Side-chain substitutions in a minibinder against a ferric reductase NAD binding domain

A loop tryptophan, lying just ahead of a short helix rich in glycine and alanine, was the most distinctive residue of the site. It belonged to the target, a ferric reductase NAD binding domain-containing protein from Artiodactyla, and the binder set against it was a helical minibinder of 79 residues. All structures, and all verdicts on whether binding rose, fell or held, were computed rather than measured.

Target sequence: MYPSKVLELQMHKNGFSMEVGQTKVDGPFGTVSEDVFQYEVAVLVGAGIGVTPFASILKSIWYKFWNANHNLKTQTIYFYWIYRETGAFAWFSDLLVSLEQEMEELGKVGFLNYRLFLTRWDGNFAGHAALSFDKATDILTGLKQKTSFGRPMWDNEFSTIATTHPKSAVGVFLCGPQTLAKSLCKCCHQYSSLDPRKVQFYFNNENF

Starting binder: DDDFEEILRKYFSEEYIRKLLLFLILPYRQTQDEDVKRQAGRVFRRTVRFLRKNGLDLRDFIKGFSESDLRTLEEIARQ

The two are predicted to dock like this:
Amino acid sequence: MYPSKVLELQMHKNGFSMEVGQTKVDGPFGTVSEDVFQYEVAVLVGAGIGVTPFASILKSIWYKFWNANHNLKTQTIYFYWIYRETGAFAWFSDLLVSLEQEMEELGKVGFLNYRLFLTRWDGNFAGHAALSFDKATDILTGLKQKTSFGRPMWDNEFSTIATTHPKSAVGVFLCGPQTLAKSLCKCCHQYSSLDPRKVQFYFNNENF
Amino acid sequence: DDDFEEILRKYFSEEYIRKLLLFLILPYRQTQDEDVKRQAGRVFRRTVRFLRKNGLDLRDFIKGFSESDLRTLEEIARQ
Repeated sequence: MYPSKVLELQMHKNGFSMEVGQTKVDGPFGTVSEDVFQYEVAVLVGAGIGVTPFASILKSIWYKFWNANHNLKTQTIYFYWIYRETGAFAWFSDLLVSLEQEMEELGKVGFLNYRLFLTRWDGNFAGHAALSFDKATDILTGLKQKTSFGRPMWDNEFSTIATTHPKSAVGVFLCGPQTLAKSLCKCCHQYSSLDPRKVQFYFNNENF
Repeated sequence: DDDFEEILRKYFSEEYIRKLLLFLILPYRQTQDEDVKRQAGRVFRRTVRFLRKNGLDLRDFIKGFSESDLRTLEEIARQ
């Protein structure tokens, strides 16, 4: 069975959410996608299996809106995947590579900036990774261009985004644990400017 | 619990062990996450134990490592 069957369902324009007994009618992640489009800069944070909704959202953004030249407020996406299991990585990494290639072909380098944070560092991972490791030519930045070890240092990430986008509305979206939600919410408050015309971070914790 | 010793036996060579040791340094340089550093330290100790169990000397695998790499390995070993 294709793991992408879940992604295909999320890319379909089915028109219904998972909500039972309500009249709320959403396309596949359409409401969340529209929320993302309201921000010039979007920060998407997925922890573990929480990346599944974002995989569908990213694919929808690229195929539905970007390729159709729809007007988007969003100019930049920062995607953070924090995970422990390398098996799930293979399916999602294929999507990210495909999206990156299509963006290069259309001259949209820099629209999607993704980084993977591997928090599990065990013998099986290390033993297999060492097979391809080349100290002399494969400096860490090449192999870890997309992968970092450990959890993100959110103060550094938010500081950099604030400096890079000093007058932007930044939407922060999370699918992950409550402890991460608390950290991101705190950073959104801490790194928003007191001047409402300057950078503002808006935490969106209800959409997943 | 995991297959690490099987992996070491399957791929064992001087080159492989040297690559593994250099790879184990990376978390100590890249991250402030103490849990990830601790995990790498456990892998290092299992590697050393494997070498010792098979009558091999770690010193034969770290010849030519930079002073910085050797200091990092010593830091890992102190855990």

Each mutant was made from the best design so far, the incumbent, and compared with it. Below, residues numbered above 100 belong to the target and all others to the binder.

The first mutant had glutamine in place of Glu34, valine in place of Ala40 and arginine in place of Lys63, a combination that was inconsequential for predicted binding. Only position 40, in helix 3, met the target, and valine rested against Trp121 as alanine had. Val43 gained contact with that tryptophan, while Gln39 lost a hydrogen bond to its backbone. The starting design remained the incumbent.

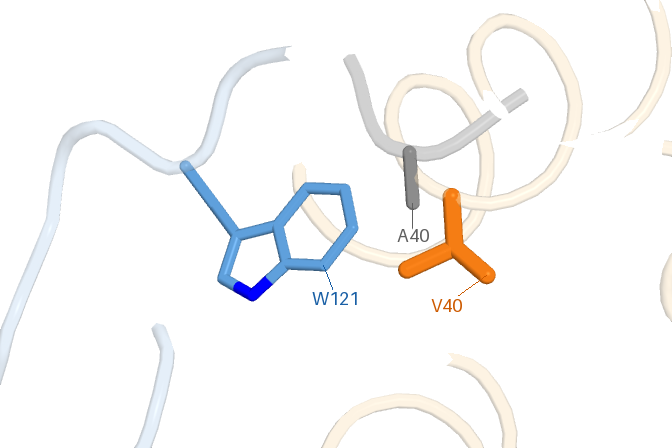
Valine in place of Ala40 beside target Trp121, with the old side chain gray, the new one orange and the target blue. Dashes in these pictures mark polar contacts in a single prediction; a bond that most other predictions lack is treated as absent in the text.

With isoleucine in place of Leu26, valine in place of Pro27 and asparagine in place of Asp69, binding was expected to hold. In helix 2, Val27 kept proline's contact with Trp121 and added Phe149, while position 26 traded Phe149 for Phe133. Position 69 had no lasting contact with the target. Hydrophobic packing seemed mostly redistributed, and the mutant was not kept.

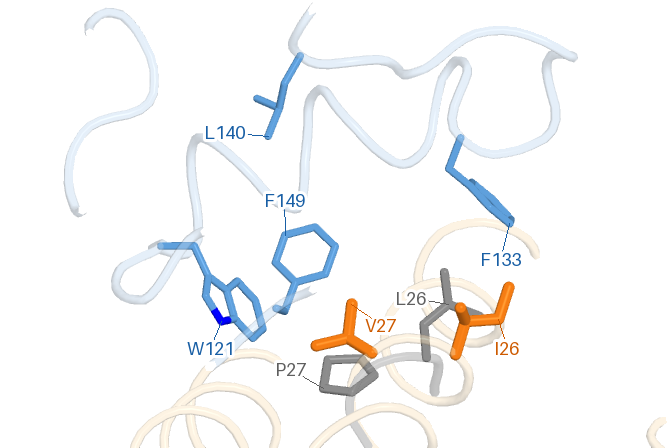
Valine in place of Pro27 and isoleucine in place of Leu26, with target Trp121, Phe133 and Phe149.

Valine in place of Pro27, glutamine in place of Glu34 and valine in place of Ala40 together gave a prediction that was, in a word, better. Val27 again spanned Trp121 and Phe149, Val40 lay against Trp121, and Gln34 stayed clear of the target. Val36 also reached Phe149 and Val43 reached Trp121, although Leu26 left Phe149. Fuller enclosure of the aromatic rings may have helped, but each substitution had already appeared in a neutral mutant, so none could take the credit alone. All three were carried forward.

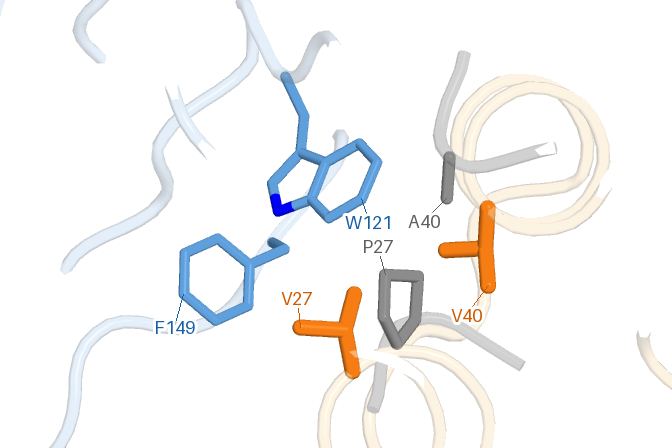
Valines in place of Pro27 and Ala40, with target Trp121 and Phe149.

A mutant with tyrosine in place of Lys19, isoleucine in place of Leu24 and isoleucine in place of Val36 was predicted to bind much as the incumbent did. Tyr19 leaned on Phe133, which lysine had only grazed, and Ile36 extended to Gly150, but Ile24 largely withdrew from Trp121. These shifts may have offset one another, and the incumbent stood.

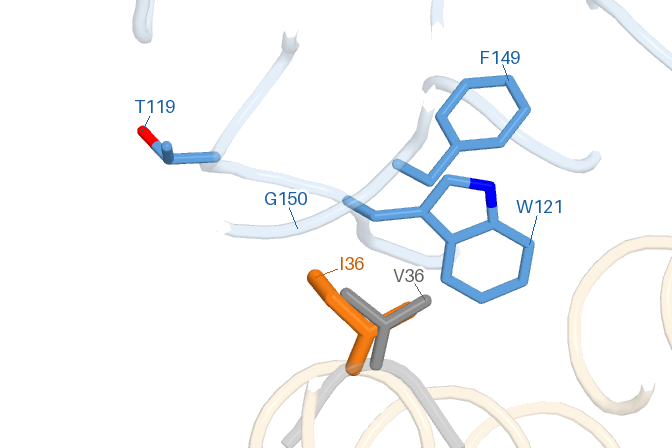
Isoleucine in place of Val36, with target Trp121, Phe149 and Gly150.

Engineering in leucine in place of Phe4, alanine in place of Val27 and arginine in place of Gln30 left the binder an essentially unchanged partner in the model. Leu4 still covered Gly123 but lost the backbone hydrogen bond to Asn124, and Ala27 still met Trp121 and Phe149. Arg30 gave up glutamine's hydrogen bond to Ser148 for one to Gln145 and a salt bridge with Asp138. The new polar contacts brought no net advantage, and nothing was retained.

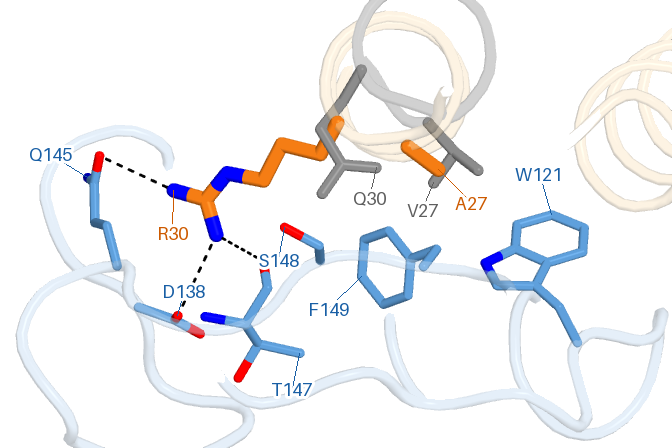
Arginine in place of Gln30 and alanine in place of Val27, with target Trp121, Asp138, Gln145 and Phe149.

For glycine in place of Phe4, glutamine in place of Leu20 and arginine in place of Gln30, computed affinity was far lower. The mutant could not be placed reliably on the target, so only the old contacts offered clues. Phe4 had covered Gly123, and Leu20 had lain across Ala126 and Ala130. Since Arg30 had just been tolerated, the likelier causes were the glycine, which removed a side chain and is unfavorable in helices, and the polar amide facing alanine methyl groups.

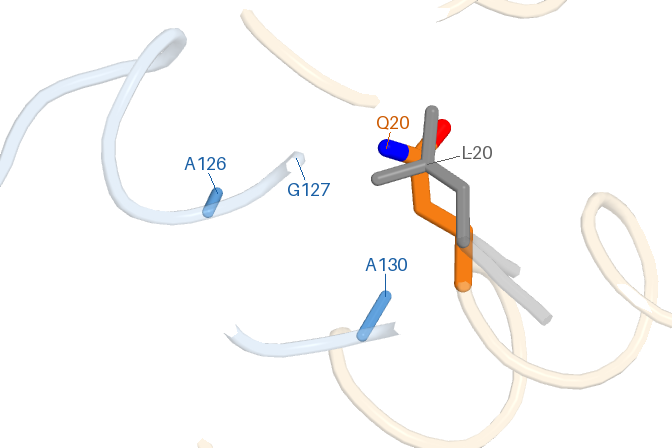
Glutamine in place of Leu20, with target Ala126, Gly127 and Ala130.

Asparagines in place of Tyr16, Asp35 and Gln39 were very harmful to predicted binding, and no trustworthy complex emerged. In the incumbent, Tyr16 hydrogen-bonded to the Gly127 backbone and touched Leu131, Asp35 formed a salt bridge with Arg151, and Gln39 lay against Trp121. Short, neutral asparagine plausibly lacked the reach or charge for these roles, though the losses could not be separated.

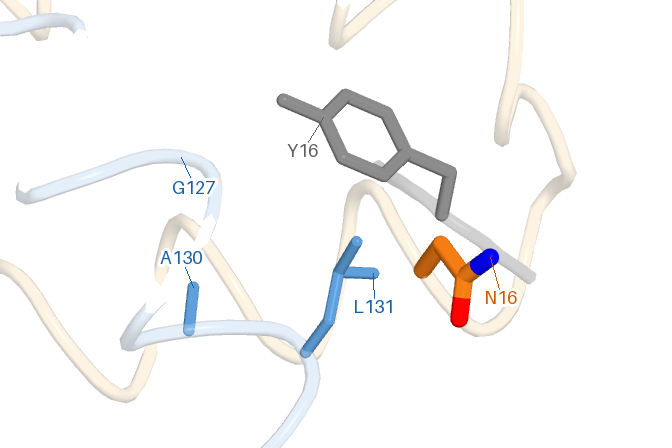
Asparagine in place of Tyr16, with target Gly127, Ala130 and Leu131.

With leucine in place of Phe4, alanine in place of Val27 and methionine in place of Gln30, the model expected binding to stay level. Leu4 and Ala27 behaved as before, while Met30 found no stable partner and forfeited glutamine's hydrogen bonds to Thr147, Ser148 and Phe149. Those bonds appeared dispensable here, perhaps because Asp2 now engaged Gly123 and Thr31 settled against Phe149. The incumbent was retained.

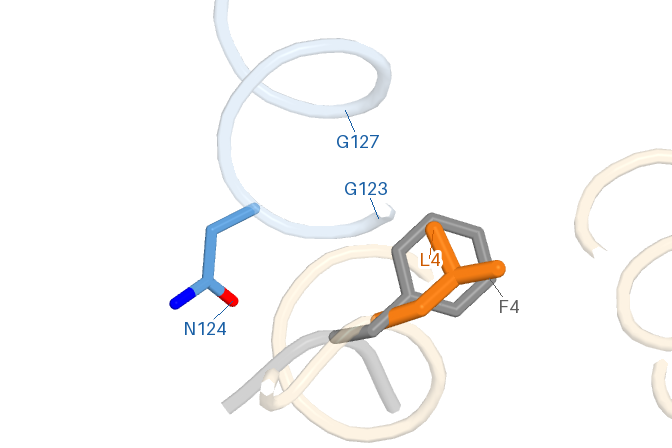
Leucine in place of Phe4, with target Gly123, Asn124 and Gly127.

Tyrosine in place of Ile7, asparagine in place of Leu20 and alanine in place of Asp35 made the prediction, in short, far worse. No dependable binding mode was found. Ile7 had fitted against Asn124, Gly127 and His128, where tyrosine may have been too bulky. The mutant also made position 20 polar and removed the charge that paired with Arg151, either of which could have contributed.

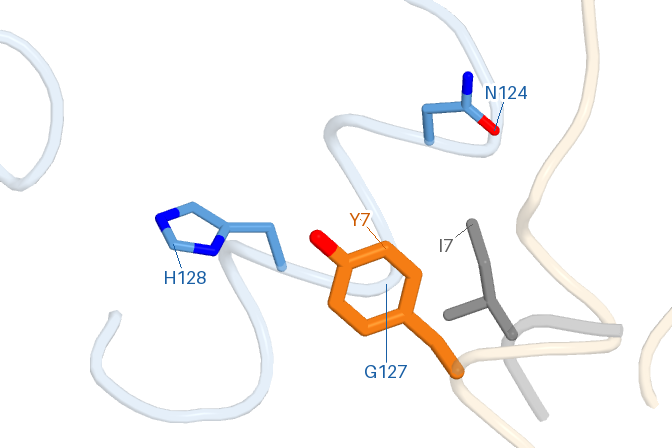
Tyrosine in place of Ile7, with target Asn124, Gly127 and His128.

The mutant with glutamate in place of Asp3, methionine in place of Leu24 and tyrosine in place of Leu26 was predicted to bind better than the incumbent. Asp3 had made a backbone hydrogen bond to Asn124, whereas the longer glutamate bonded through its side chain. Tyr26 kept leucine's contact with Phe133, now as an aromatic pairing, while Met24 only brushed Trp121. Glu3 and Tyr26 were thus plausible contributors, though neither was tested alone. This mutant became the incumbent.

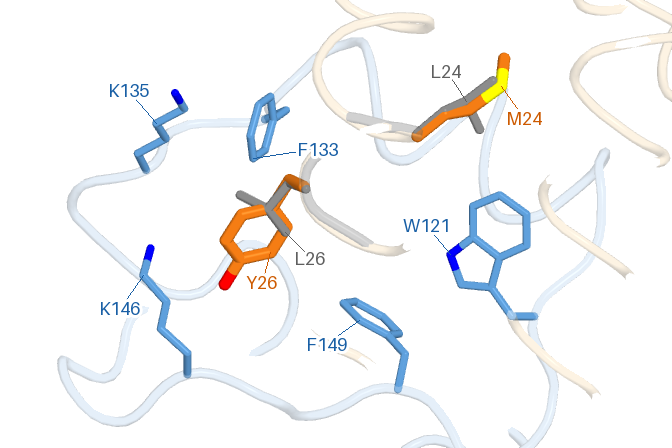
Tyrosine in place of Leu26 and methionine in place of Leu24, with target Trp121, Phe133 and Phe149.

Introducing lysine in place of Ile7, lysine in place of Leu22 and isoleucine in place of Val27 made the binder a far looser partner in the model. Lys7 kept isoleucine's neighbors and added a hydrogen bond to Asn124, Lys22 remained at the fringe of Phe133, and Ile27 met the same rings as valine. Elsewhere, Phe4 and Lys19 lost hydrogen bonds and Phe23 lost Phe149. These modest changes hardly explained so large a fall; partial burial of a charge at position 7 was one possibility.

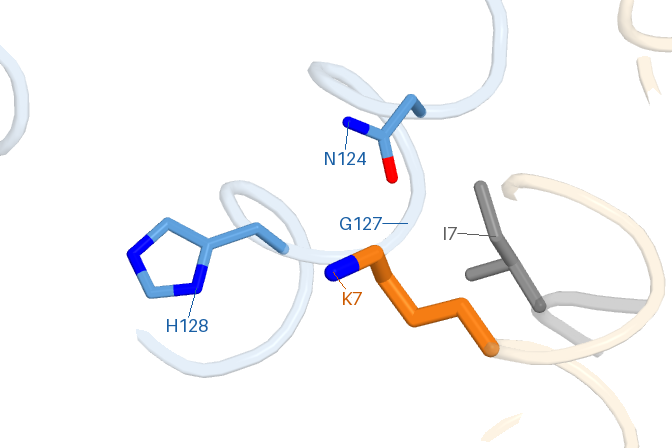
Lysine in place of Ile7, with target Asn124, Gly127 and His128.

For serine in place of Asp1, threonine in place of Val43 and threonine in place of Ile62, computed affinity was higher. Threonine, similar in shape to valine, preserved the packing against Trp121 and Gly123 and added a hydrogen bond to the Gly123 backbone. Positions 1 and 62 made no persistent contact, but Lys19 gained a salt bridge with Asp134. The new hydroxyl was an attractive explanation, though not an isolated one, and all three substitutions passed into the incumbent.

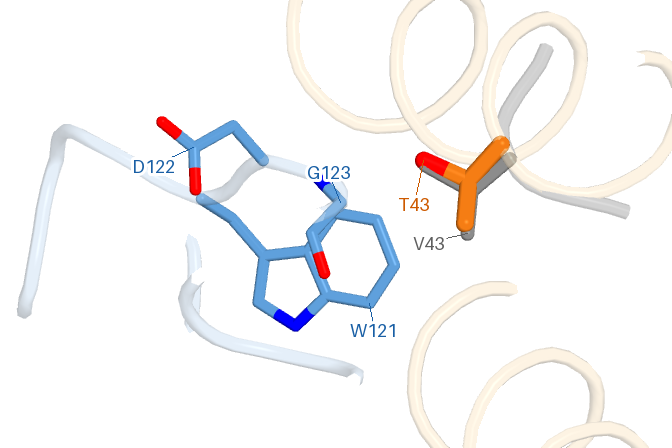
Threonine in place of Val43, with target Trp121, Asp122 and Gly123.

Valines in place of Lys19, Leu20 and Leu22 were severely detrimental to modelled binding, leaving no credible placement on the target. Lys19 had paired with Asp134 and touched Leu131, Leu20 had covered Ala126 and Ala130, and Leu22 had met Phe133. Valine probably fell short of these partners, and clustered beta-branched residues may also have destabilized helix 2.

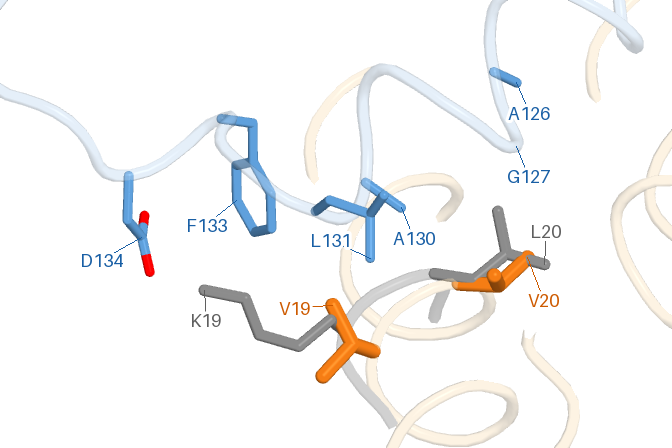
Valines in place of Lys19 and Leu20, with target Ala126, Ala130, Leu131 and Asp134.

With glutamine in place of Ile7, threonine in place of Lys19 and methionine in place of Phe23, binding was expected to fall sharply. Gln7 retained only His128, and Thr19 shifted to Ala130 and Phe133 without the salt bridge. Met23 stayed on the target helix and Phe133 but lost Trp121, Phe125 and Phe149. This suggested that the phenyl ring tied the helix and flanking loops into one binding surface, although all three positions had lost contacts.

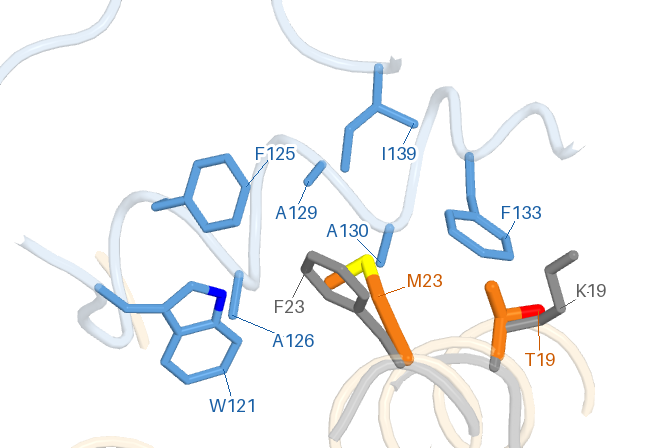
Methionine in place of Phe23 and threonine in place of Lys19, with target Trp121, Phe125, Ala130 and Phe133.

Leucine in place of Phe4, alanine in place of Val27 and arginine in place of Gln30 were then tried on the current incumbent, and the predicted verdict was simply worse. Leu4 and Ala27 kept their predecessors' contacts, Arg30 moved from Ser148 to Gln145 without the Asp138 salt bridge seen earlier, and Lys19 lost Leu131 and Asp134. The missing charge pairs might explain why a set that was neutral in an earlier background was costly in this one.

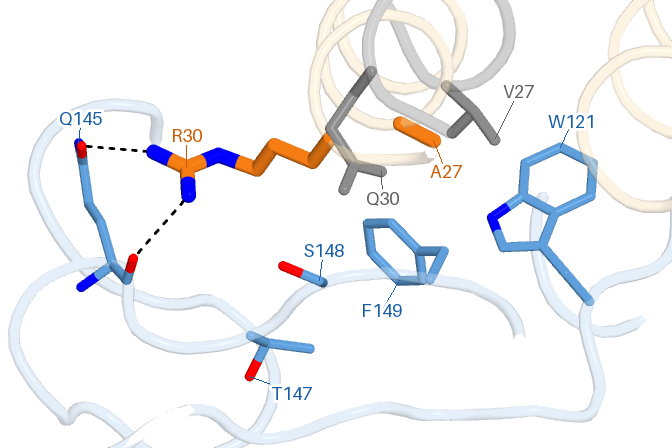
Arginine in place of Gln30 and alanine in place of Val27, with target Trp121, Gln145, Ser148 and Phe149.

A mutant with methionine in place of Phe4 and alanines in place of Tyr11 and Phe23 was predicted to bind far worse than the incumbent, and its position on the target was unresolved. Tyr11 had only skimmed Gly127 and His128, and position 4 had maintained its Gly123 contact as leucine. Suspicion therefore fell mainly on the loss of Phe23, whose reach across Trp121, Phe125, Phe133 and Phe149 a methyl group was unlikely to replace.

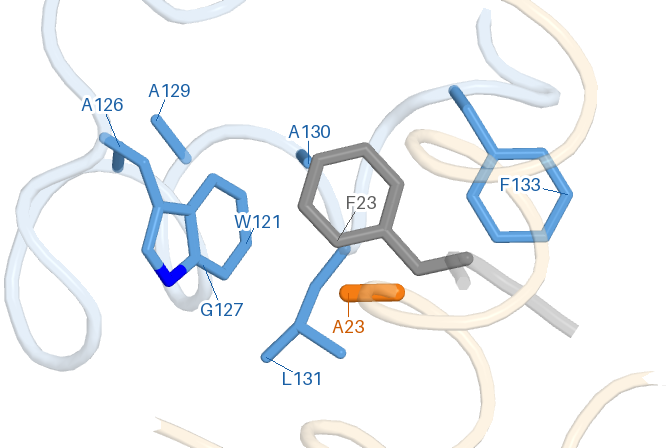
Alanine in place of Phe23, with target Trp121, Ala126, Ala129 and Phe133.

The best design overall was the incumbent that combined Val27, Gln34 and Val40 with Glu3, Met24 and Tyr26, and then Ser1, Thr43 and Thr62. It was predicted to bind far better than the starting design, and its interface was modelled with confidence.

Final binder: SDEFEEILRKYFSEEYIRKLLLFMIYVYRQTQDQDVKRQVGRTFRRTVRFLRKNGLDLRDFTKGFSESDLRTLEEIARQ

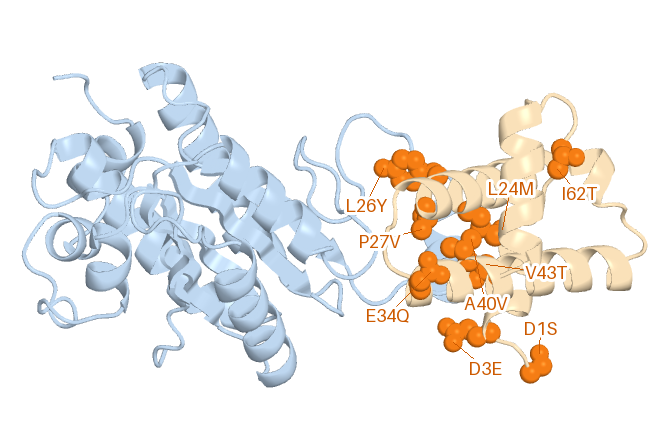
The whole final complex, with the target pale blue, the binder pale orange and the side chains that differ from the start as orange spheres.

Although every mutant combined several substitutions, the predictions as a whole favored a continuous hydrophobic face centered on an aromatic residue at position 23. Phe4, Ile7, Tyr16 and Leu20 covered the target's short helix, whose small residues presumably left room for large side chains. Valines at 27, 36 and 40 gathered around Trp121, the first two also reaching Phe149, and Leu22 and Tyr26 met Phe133. At the rim, the favored design offered hydrogen bonds from Glu3 to Asn124, Tyr16 to Gly127 and Thr43 to Gly123, with Lys19 opposite Asp134 and both Asp33 and Asp35 opposite Arg151. Positions 24 and 30 appeared more permissive, depending on background. The predictions disfavored combinations that put polar or charged residues at 7 or 20, removed the ring at 23, stripped position 4 to glycine, shortened 16 or 20, or neutralized Asp35.